Researcher: The target is the toxin YafO: MALIVEINPDTRAAFLDPTFKKFPGLEQQLIEEFIYCKEHNATTDTFGSDAVFTFPPYAVDAQLARIHIKLPDEQPWPPRTPDRQKKSNTYLVYAQHLWNPDRYSILAVVTPAHDLMSAANTQLISHFSACAEDFHNR

The starting nanobody, numbered sequentially along its chain, is: QVQLQESGGGLVQAGGSLRLSCAASGSISGINAMGWYRQAPGKEREFVAAIRRSGKKQYADSVKGRFTISRDNAKNTVYLQMNSLKPEDTAVYYCAVKLGRSLNEYYWGQGTQVTVSS

The predicted pose of the binder on its target:
Amino acid sequence: MALIVEINPDTRAAFLDPTFKKFPGLEQQLIEEFIYCKEHNATTDTFGSDAVFTFPPYAVDAQLARIHIKLPDEQPWPPRTPDRQKKSNTYLVYAQHLWNPDRYSILAVVTPAHDLMSAANTQLISHFSACAEDFHNR
Amino acid sequence: QVQLQESGGGLVQAGGSLRLSCAASGSISGINAMGWYRQAPGKEREFVAAIRRSGKKQYADSVKGRFTISRDNAKNTVYLQMNSLKPEDTAVYYCAVKLGRSLNEYYWGQGTQVTVSS
Repeated sequence: MALIVEINPDTRAAFLDPTFKKFPGLEQQLIEEFIYCKEHNATTDTFGSDAVFTFPPYAVDAQLARIHIKLPDEQPWPPRTPDRQKKSNTYLVYAQHLWNPDRYSILAVVTPAHDLMSAANTQLISHFSACAEDFHNR
Repeated sequence: QVQLQESGGGLVQAGGSLRLSCAASGSISGINAMGWYRQAPGKEREFVAAIRRSGKKQYADSVKGRFTISRDNAKNTVYLQMNSLKPEDTAVYYCAVKLGRSLNEYYWGQGTQVTVSS
């Protein structure tokens, strides 16, 4: 089973390119690490806790998800860190395609994620949910 | 645990029609979407049609205008009306559901054979 991972065309410029320009080579590395984690149902020292959003309902319907990650200027988790402790304030936001479970769309790198993607601050969640819905339709 | 039961397959002449049904039961709270895939011998399984909880529908290009998906929420049942059938539509048709509460919550039926003779 070969995974197909895209960088979302509607979110790339605003929510991914600034990070990719700051860290040359990160786009390819991030995609490769994402594929590894999904293929093995695993975390790494830079890709941590992974879950769907459970609130608000439109994010649940859109199957919006996020992984806690470490960027190159952040300290990786130590070896043997339990998966549930691999949390950070940097989210990799993505969606799995509703009808083709091998397809994924990476939507954003968001930091500080706890401030920008909280239940009290839903503007980005709403935007990424709409982009995920567009992904499901193609 | 979700159980899916397909029905309505069979043998039909080209140009004919069939209506497939798929009833979902078990732990079916939170179904986000229901749909149909098909697989012909020696080919990969392909998407046919899906209907979202919202009522939004999606079709593969190869079936647009000929197939219509619908659902009965009270019965947790999805239907695929297949008109103007072609020999190329010959396949095993699989019902699928996606729950929206966790990653990778996809469930598949056992399939129903559709055979379109020329």

Modeller: All structures and binding effects here are computed estimates, untested by experiment.

Researcher: What does G100V/Y106F do? In the binder's CDR3, the backbone of G100 hydrogen-bonds to target Q63, while Y106 rests against target Q96, L98 and P101 and bonds to the H97 backbone.

Modeller: Predicted affinity is essentially unchanged, so the starting design stays as the parent. Valine only grazes target V60 and Q63. Phenylalanine, lacking the hydroxyl, loses the H97 bond but meets target L98, W99 and P101, and binder W108 also reaches P101, perhaps compensating.

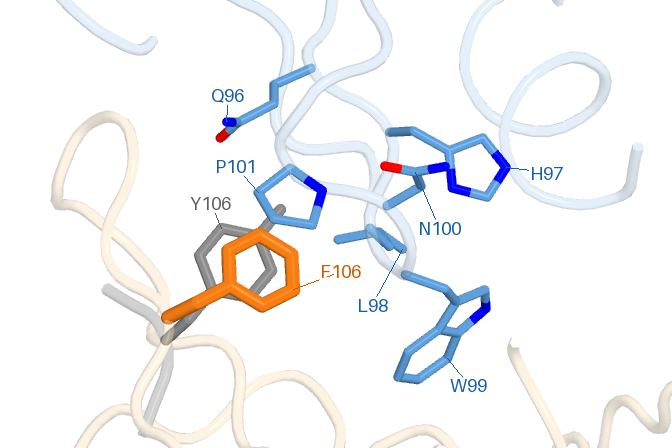
Y106F beside target Q96 through P101, with the old side chain gray, the new one orange and target residues blue. Here and below, any dashes link polar atoms that lie close in one sampled model; some don't hold up in repeat predictions, and the text doesn't count them.

Researcher: And A50R/R53S/Y106M? In CDR2, A50 sits against target W99 and R53 brushes target D61; Y106 covers the target's Q96–P101 stretch.

Modeller: This candidate underperforms badly in silico, and its placement is too uncertain to assign contacts. Arginine may crowd target W99, but no replacement is isolated.

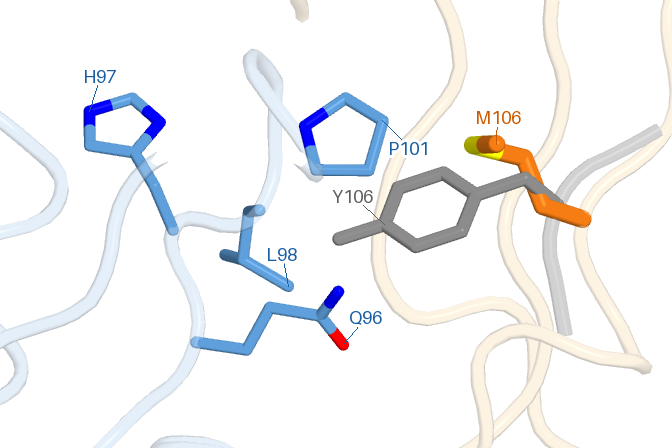
Y106M overlaid on the parent's pose, with target Q96, H97, L98 and P101.

Researcher: What about A33G/G100V/Y106F, combining the earlier pair with a replacement at CDR1's A33, which touches target W99?

Modeller: It performs much like the parent in silico and is not kept. Glycine nearly loses target W99, and phenylalanine retains only P101. Valine keeps the backbone bond to target Q63 and leans on V60, while binder K98 reaches target L98, so gains may offset losses.

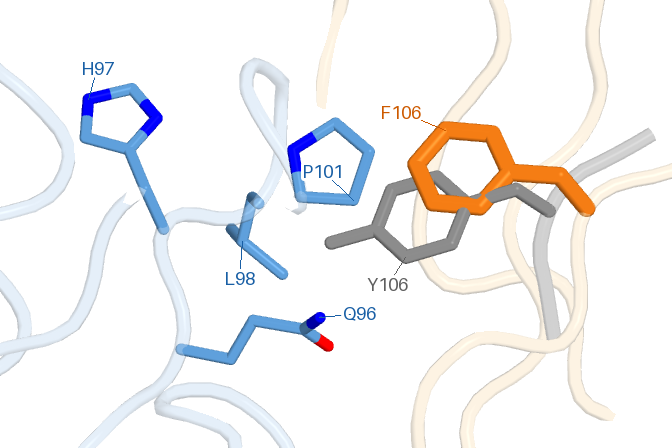
Y106F with target Q96, H97, L98 and P101.

Researcher: How does R53K/N104R/Y106M fare? Alongside two familiar positions, it changes CDR3's N104, which hydrogen-bonds to target Q96.

Modeller: Predicted affinity is lower, with no dependable binding geometry. Losing the asparagine's bond is one possible cause among three changes.

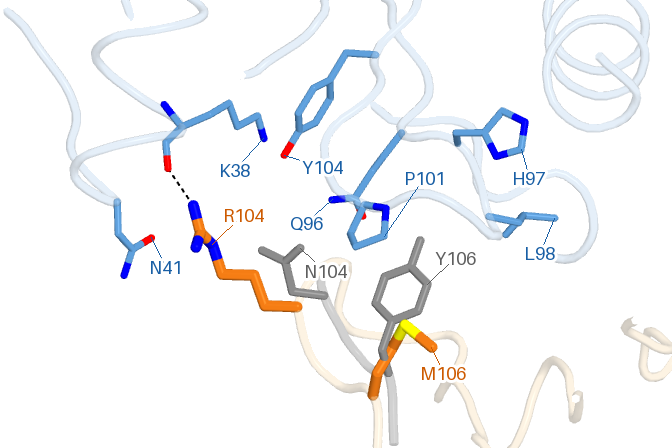
Y106M and N104R near target K38, Q96, L98 and P101.

Researcher: And K98L/L99D in CDR3? K98 hydrogen-bonds to target Q63, which L99 just grazes.

Modeller: It is a poorer predicted binder, without a clear pose. Leucine's side chain cannot hydrogen-bond, and both replacements make the loop more negative; either effect could matter.

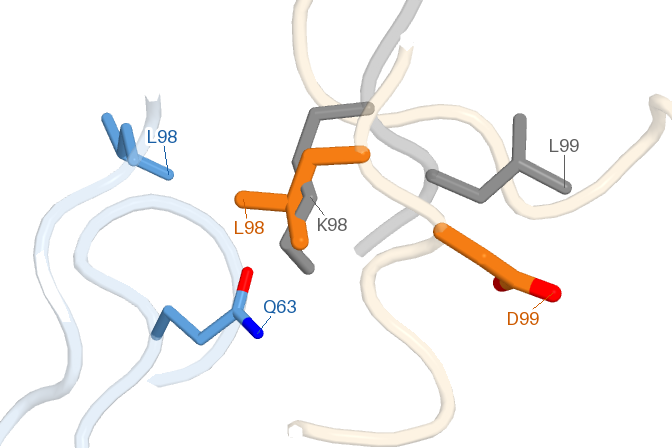
K98L and L99D with target Q63 and L98.

Researcher: What does N104R do alone, replacing the partner of target Q96?

Modeller: It underperforms in silico. The new contacts are unresolved, but a short, neutral amide plausibly suits this site better than a long, charged arginine.

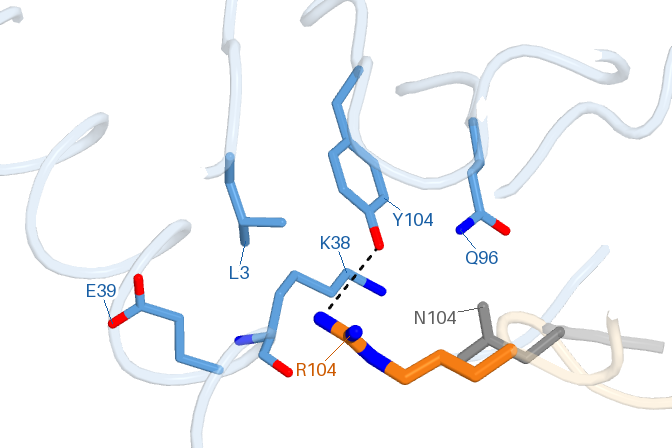
N104R near target K38, E39, Q96 and Y104.

Researcher: And R101P/N104T? CDR3's R101 lightly touches target V52, and N104 supplies the bond to target Q96.

Modeller: Predicted affinity falls, and no trustworthy pose emerges. Threonine may not reproduce asparagine's bonding geometry, or proline may distort the loop.

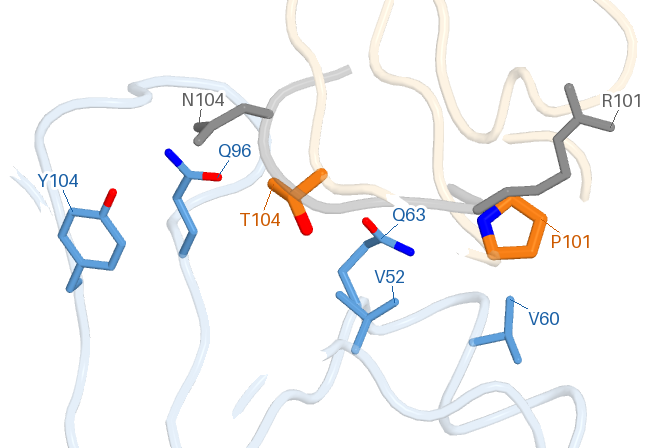
N104T and R101P with target V52, Q63 and Q96.

Researcher: What about K56R/G100S? CDR2's K56 skims target N137, and G100 has its backbone bond to target Q63.

Modeller: Predicted affinity holds about level, and the parent remains. Arginine only skims target E133 and N137. Serine preserves the Q63 bond, which needs no side chain, so little seems to change.

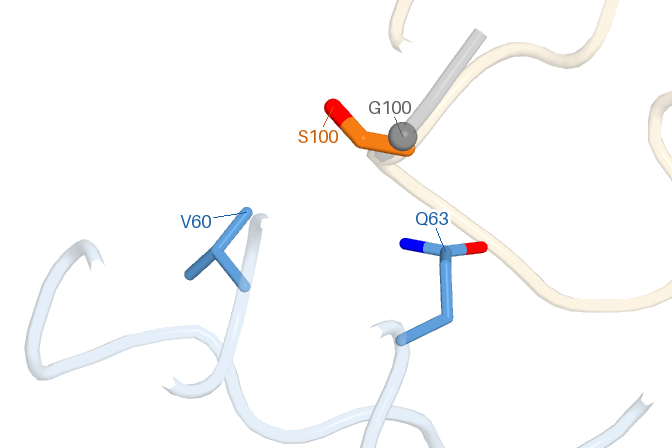
G100S with target V60 and Q63.

Researcher: And R53K/S102F? R53 has marginal contact with target D61, as CDR3's S102 does with target V52 and Q63.

Modeller: This candidate outperforms in silico and becomes the parent. Lysine finds no consistent partner, phenylalanine merely brushes target V52, and binder K98 now lies against target L98. These modest changes don't clearly explain the gain.

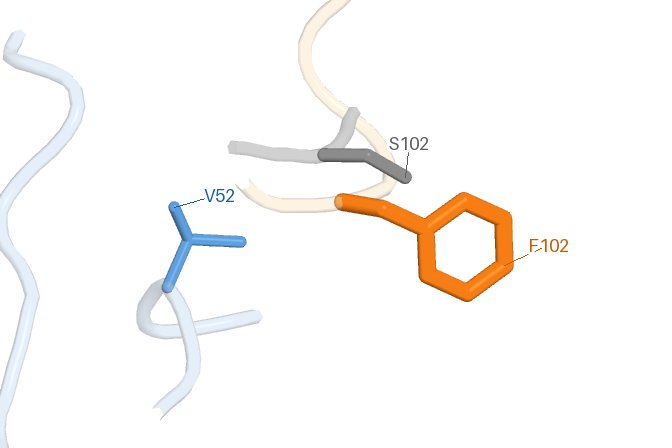
S102F beside target V52.

Researcher: How does Q58N/N104R/Y106F fare? CDR2's Q58 hydrogen-bonds to target W99, N104 to target Q96, and Y106 to the target's H97 backbone.

Modeller: Predicted affinity is much lower than the new parent's, with no reliable placement. Disturbing three hydrogen bonds together may explain the size of the drop.

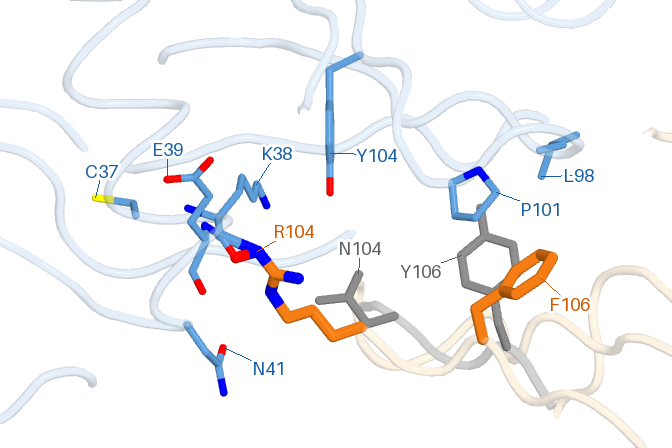
N104R and Y106F near target K38, L98, P101 and Y104.

Researcher: And N104R alone on that same parent, where N104 still bonds to target Q96?

Modeller: It again underperforms in silico, without a settled pose. A penalty in two backgrounds suggests a local preference for asparagine over arginine.

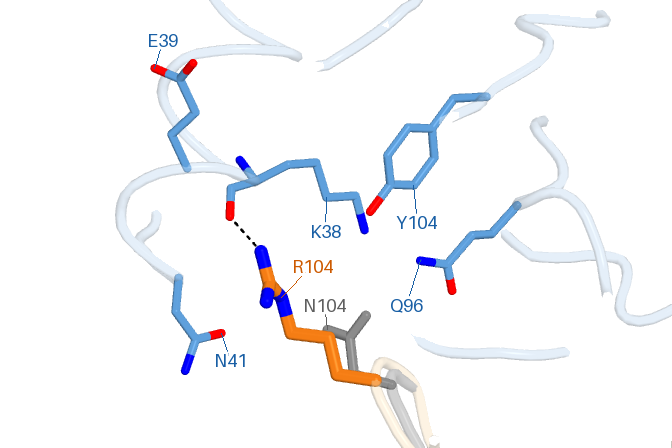
N104R with target K38, E39, Q96 and Y104.

Researcher: What does N32L/F102R/Y106M do? CDR1's N32 bonds to the backbone of target V60 and D61, F102 brushes target V52, and Y106 still rests against target Q96, L98 and P101 and bonds to the H97 backbone.

Modeller: It is a better predicted binder, and all three replacements carry forward. Leucine nestles against target D61 and Q63, while arginine grazes target V52 and Q63 and methionine hardly reaches target L98. Binder E44 gains contact with target M1, but binder Y37 loses its packing against target W99 and binder K98 its Q63 bond. Nonpolar contact at position 32 may outweigh the losses, though its contribution isn't isolated.

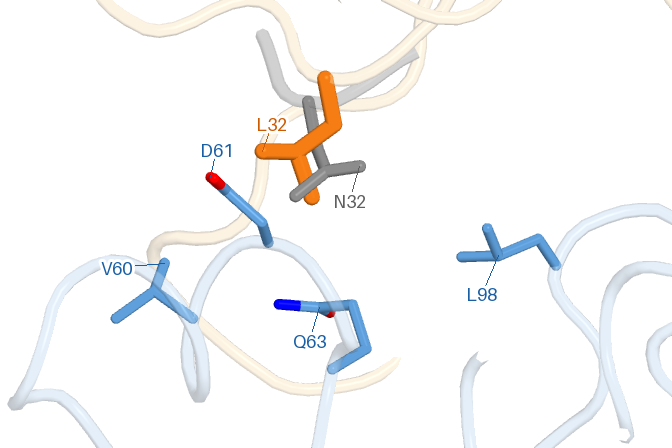
N32L with target V60, D61, Q63 and L98.

Researcher: What about L32F, where leucine lies against target D61 and Q63?

Modeller: Predicted affinity is higher, making this the parent. Phenylalanine keeps both contacts and adds target L98. Binder R52 gains a salt bridge and S54 a hydrogen bond to target D61, and binder K56 forms a salt bridge with target E133. Three binder–target contacts disappear: E44–M1, R52–W99 and a K53–D61 salt bridge. The larger, aromatic side chain probably fills the site better and may help seat CDR2.

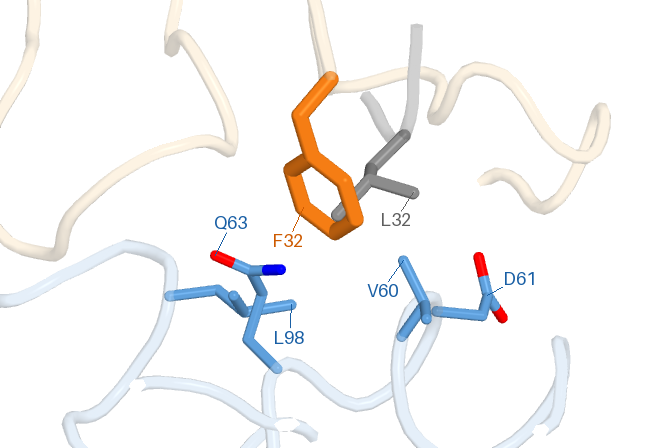
L32F with target V60, D61, Q63 and L98.

Researcher: And Q58N/N104R? Q58 now rests against target W99 and bonds to it and the H136 backbone; N104 bonds to target Q96.

Modeller: It is a far poorer predicted binder. The shorter N58 still touches target W99 but trades both bonds for one to N137. Arginine only grazes target K38, Q96 and Y104. The lost bonds probably contribute.

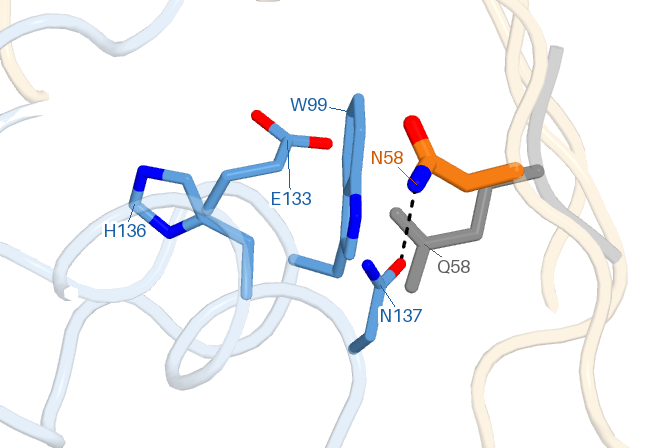
Q58N with target W99, E133, H136 and N137.

Researcher: What about F32L/Q58N/N104R, which also replaces the ring touching target D61, Q63 and L98?

Modeller: It underperforms the parent heavily in silico. Leucine loses target L98, N58 again bonds to target N137, and arginine bonds to target Y104. Binder R52 regains target W99 and binder G100 its Q63 bond, apparently without making up the losses.

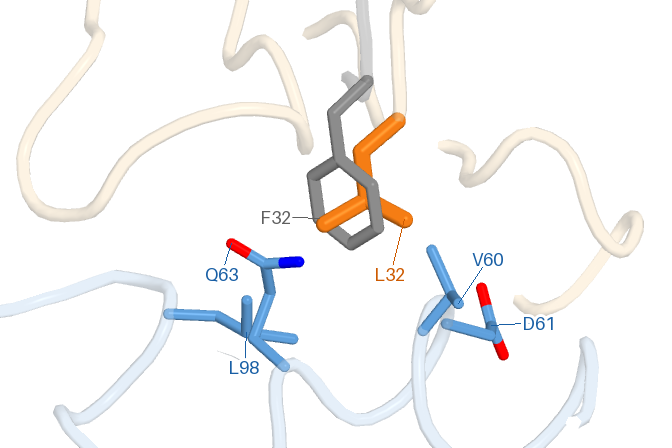
F32L with target V60, D61, Q63 and L98.

Researcher: Which design is best overall?

Modeller: The one carrying N32F/R53K/S102R/Y106M, a far better predicted binder than the start, with a moderately confident interface: QVQLQESGGGLVQAGGSLRLSCAASGSISGIFAMGWYRQAPGKEREFVAAIRKSGKKQYADSVKGRFTISRDNAKNTVYLQMNSLKPEDTAVYYCAVKLGRRLNEMYWGQGTQVTVSS

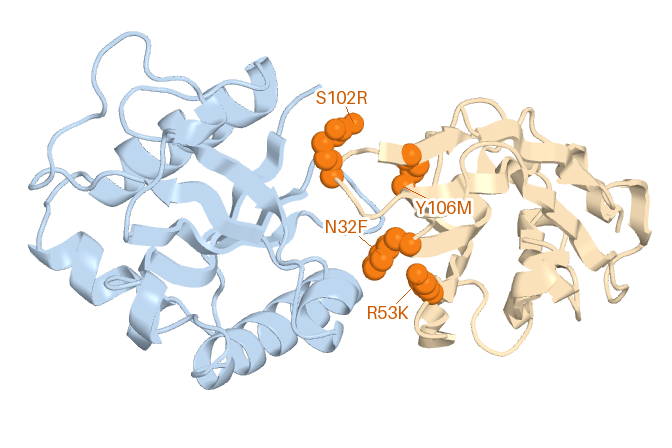
The final complex, with the target pale blue, the binder pale orange and changed side chains as orange spheres.

Researcher: What does this target want from a binder?

Modeller: The predictions favor an aromatic side chain at binder position 32, spanning target D61, Q63 and L98. Target W99 is cradled by the binder's small A33 and A50, aromatic Y37 and F47, and hydrogen-bonding Q58. The binder's basic R52 and K56 and polar S54 complement acidic target D61 and E133. In CDR3, hydrophobic L103 covers target V52, Y94 and Q96, and the amide of N104 bonds to Q96.

Binder positions 100, 102 and 106 appear more tolerant. The clearest predicted liability is arginine at 104. A50R, Q58N, K98L/L99D and R101P/N104T also warrant caution, though they appear only in combinations, and their individual effects are unknown.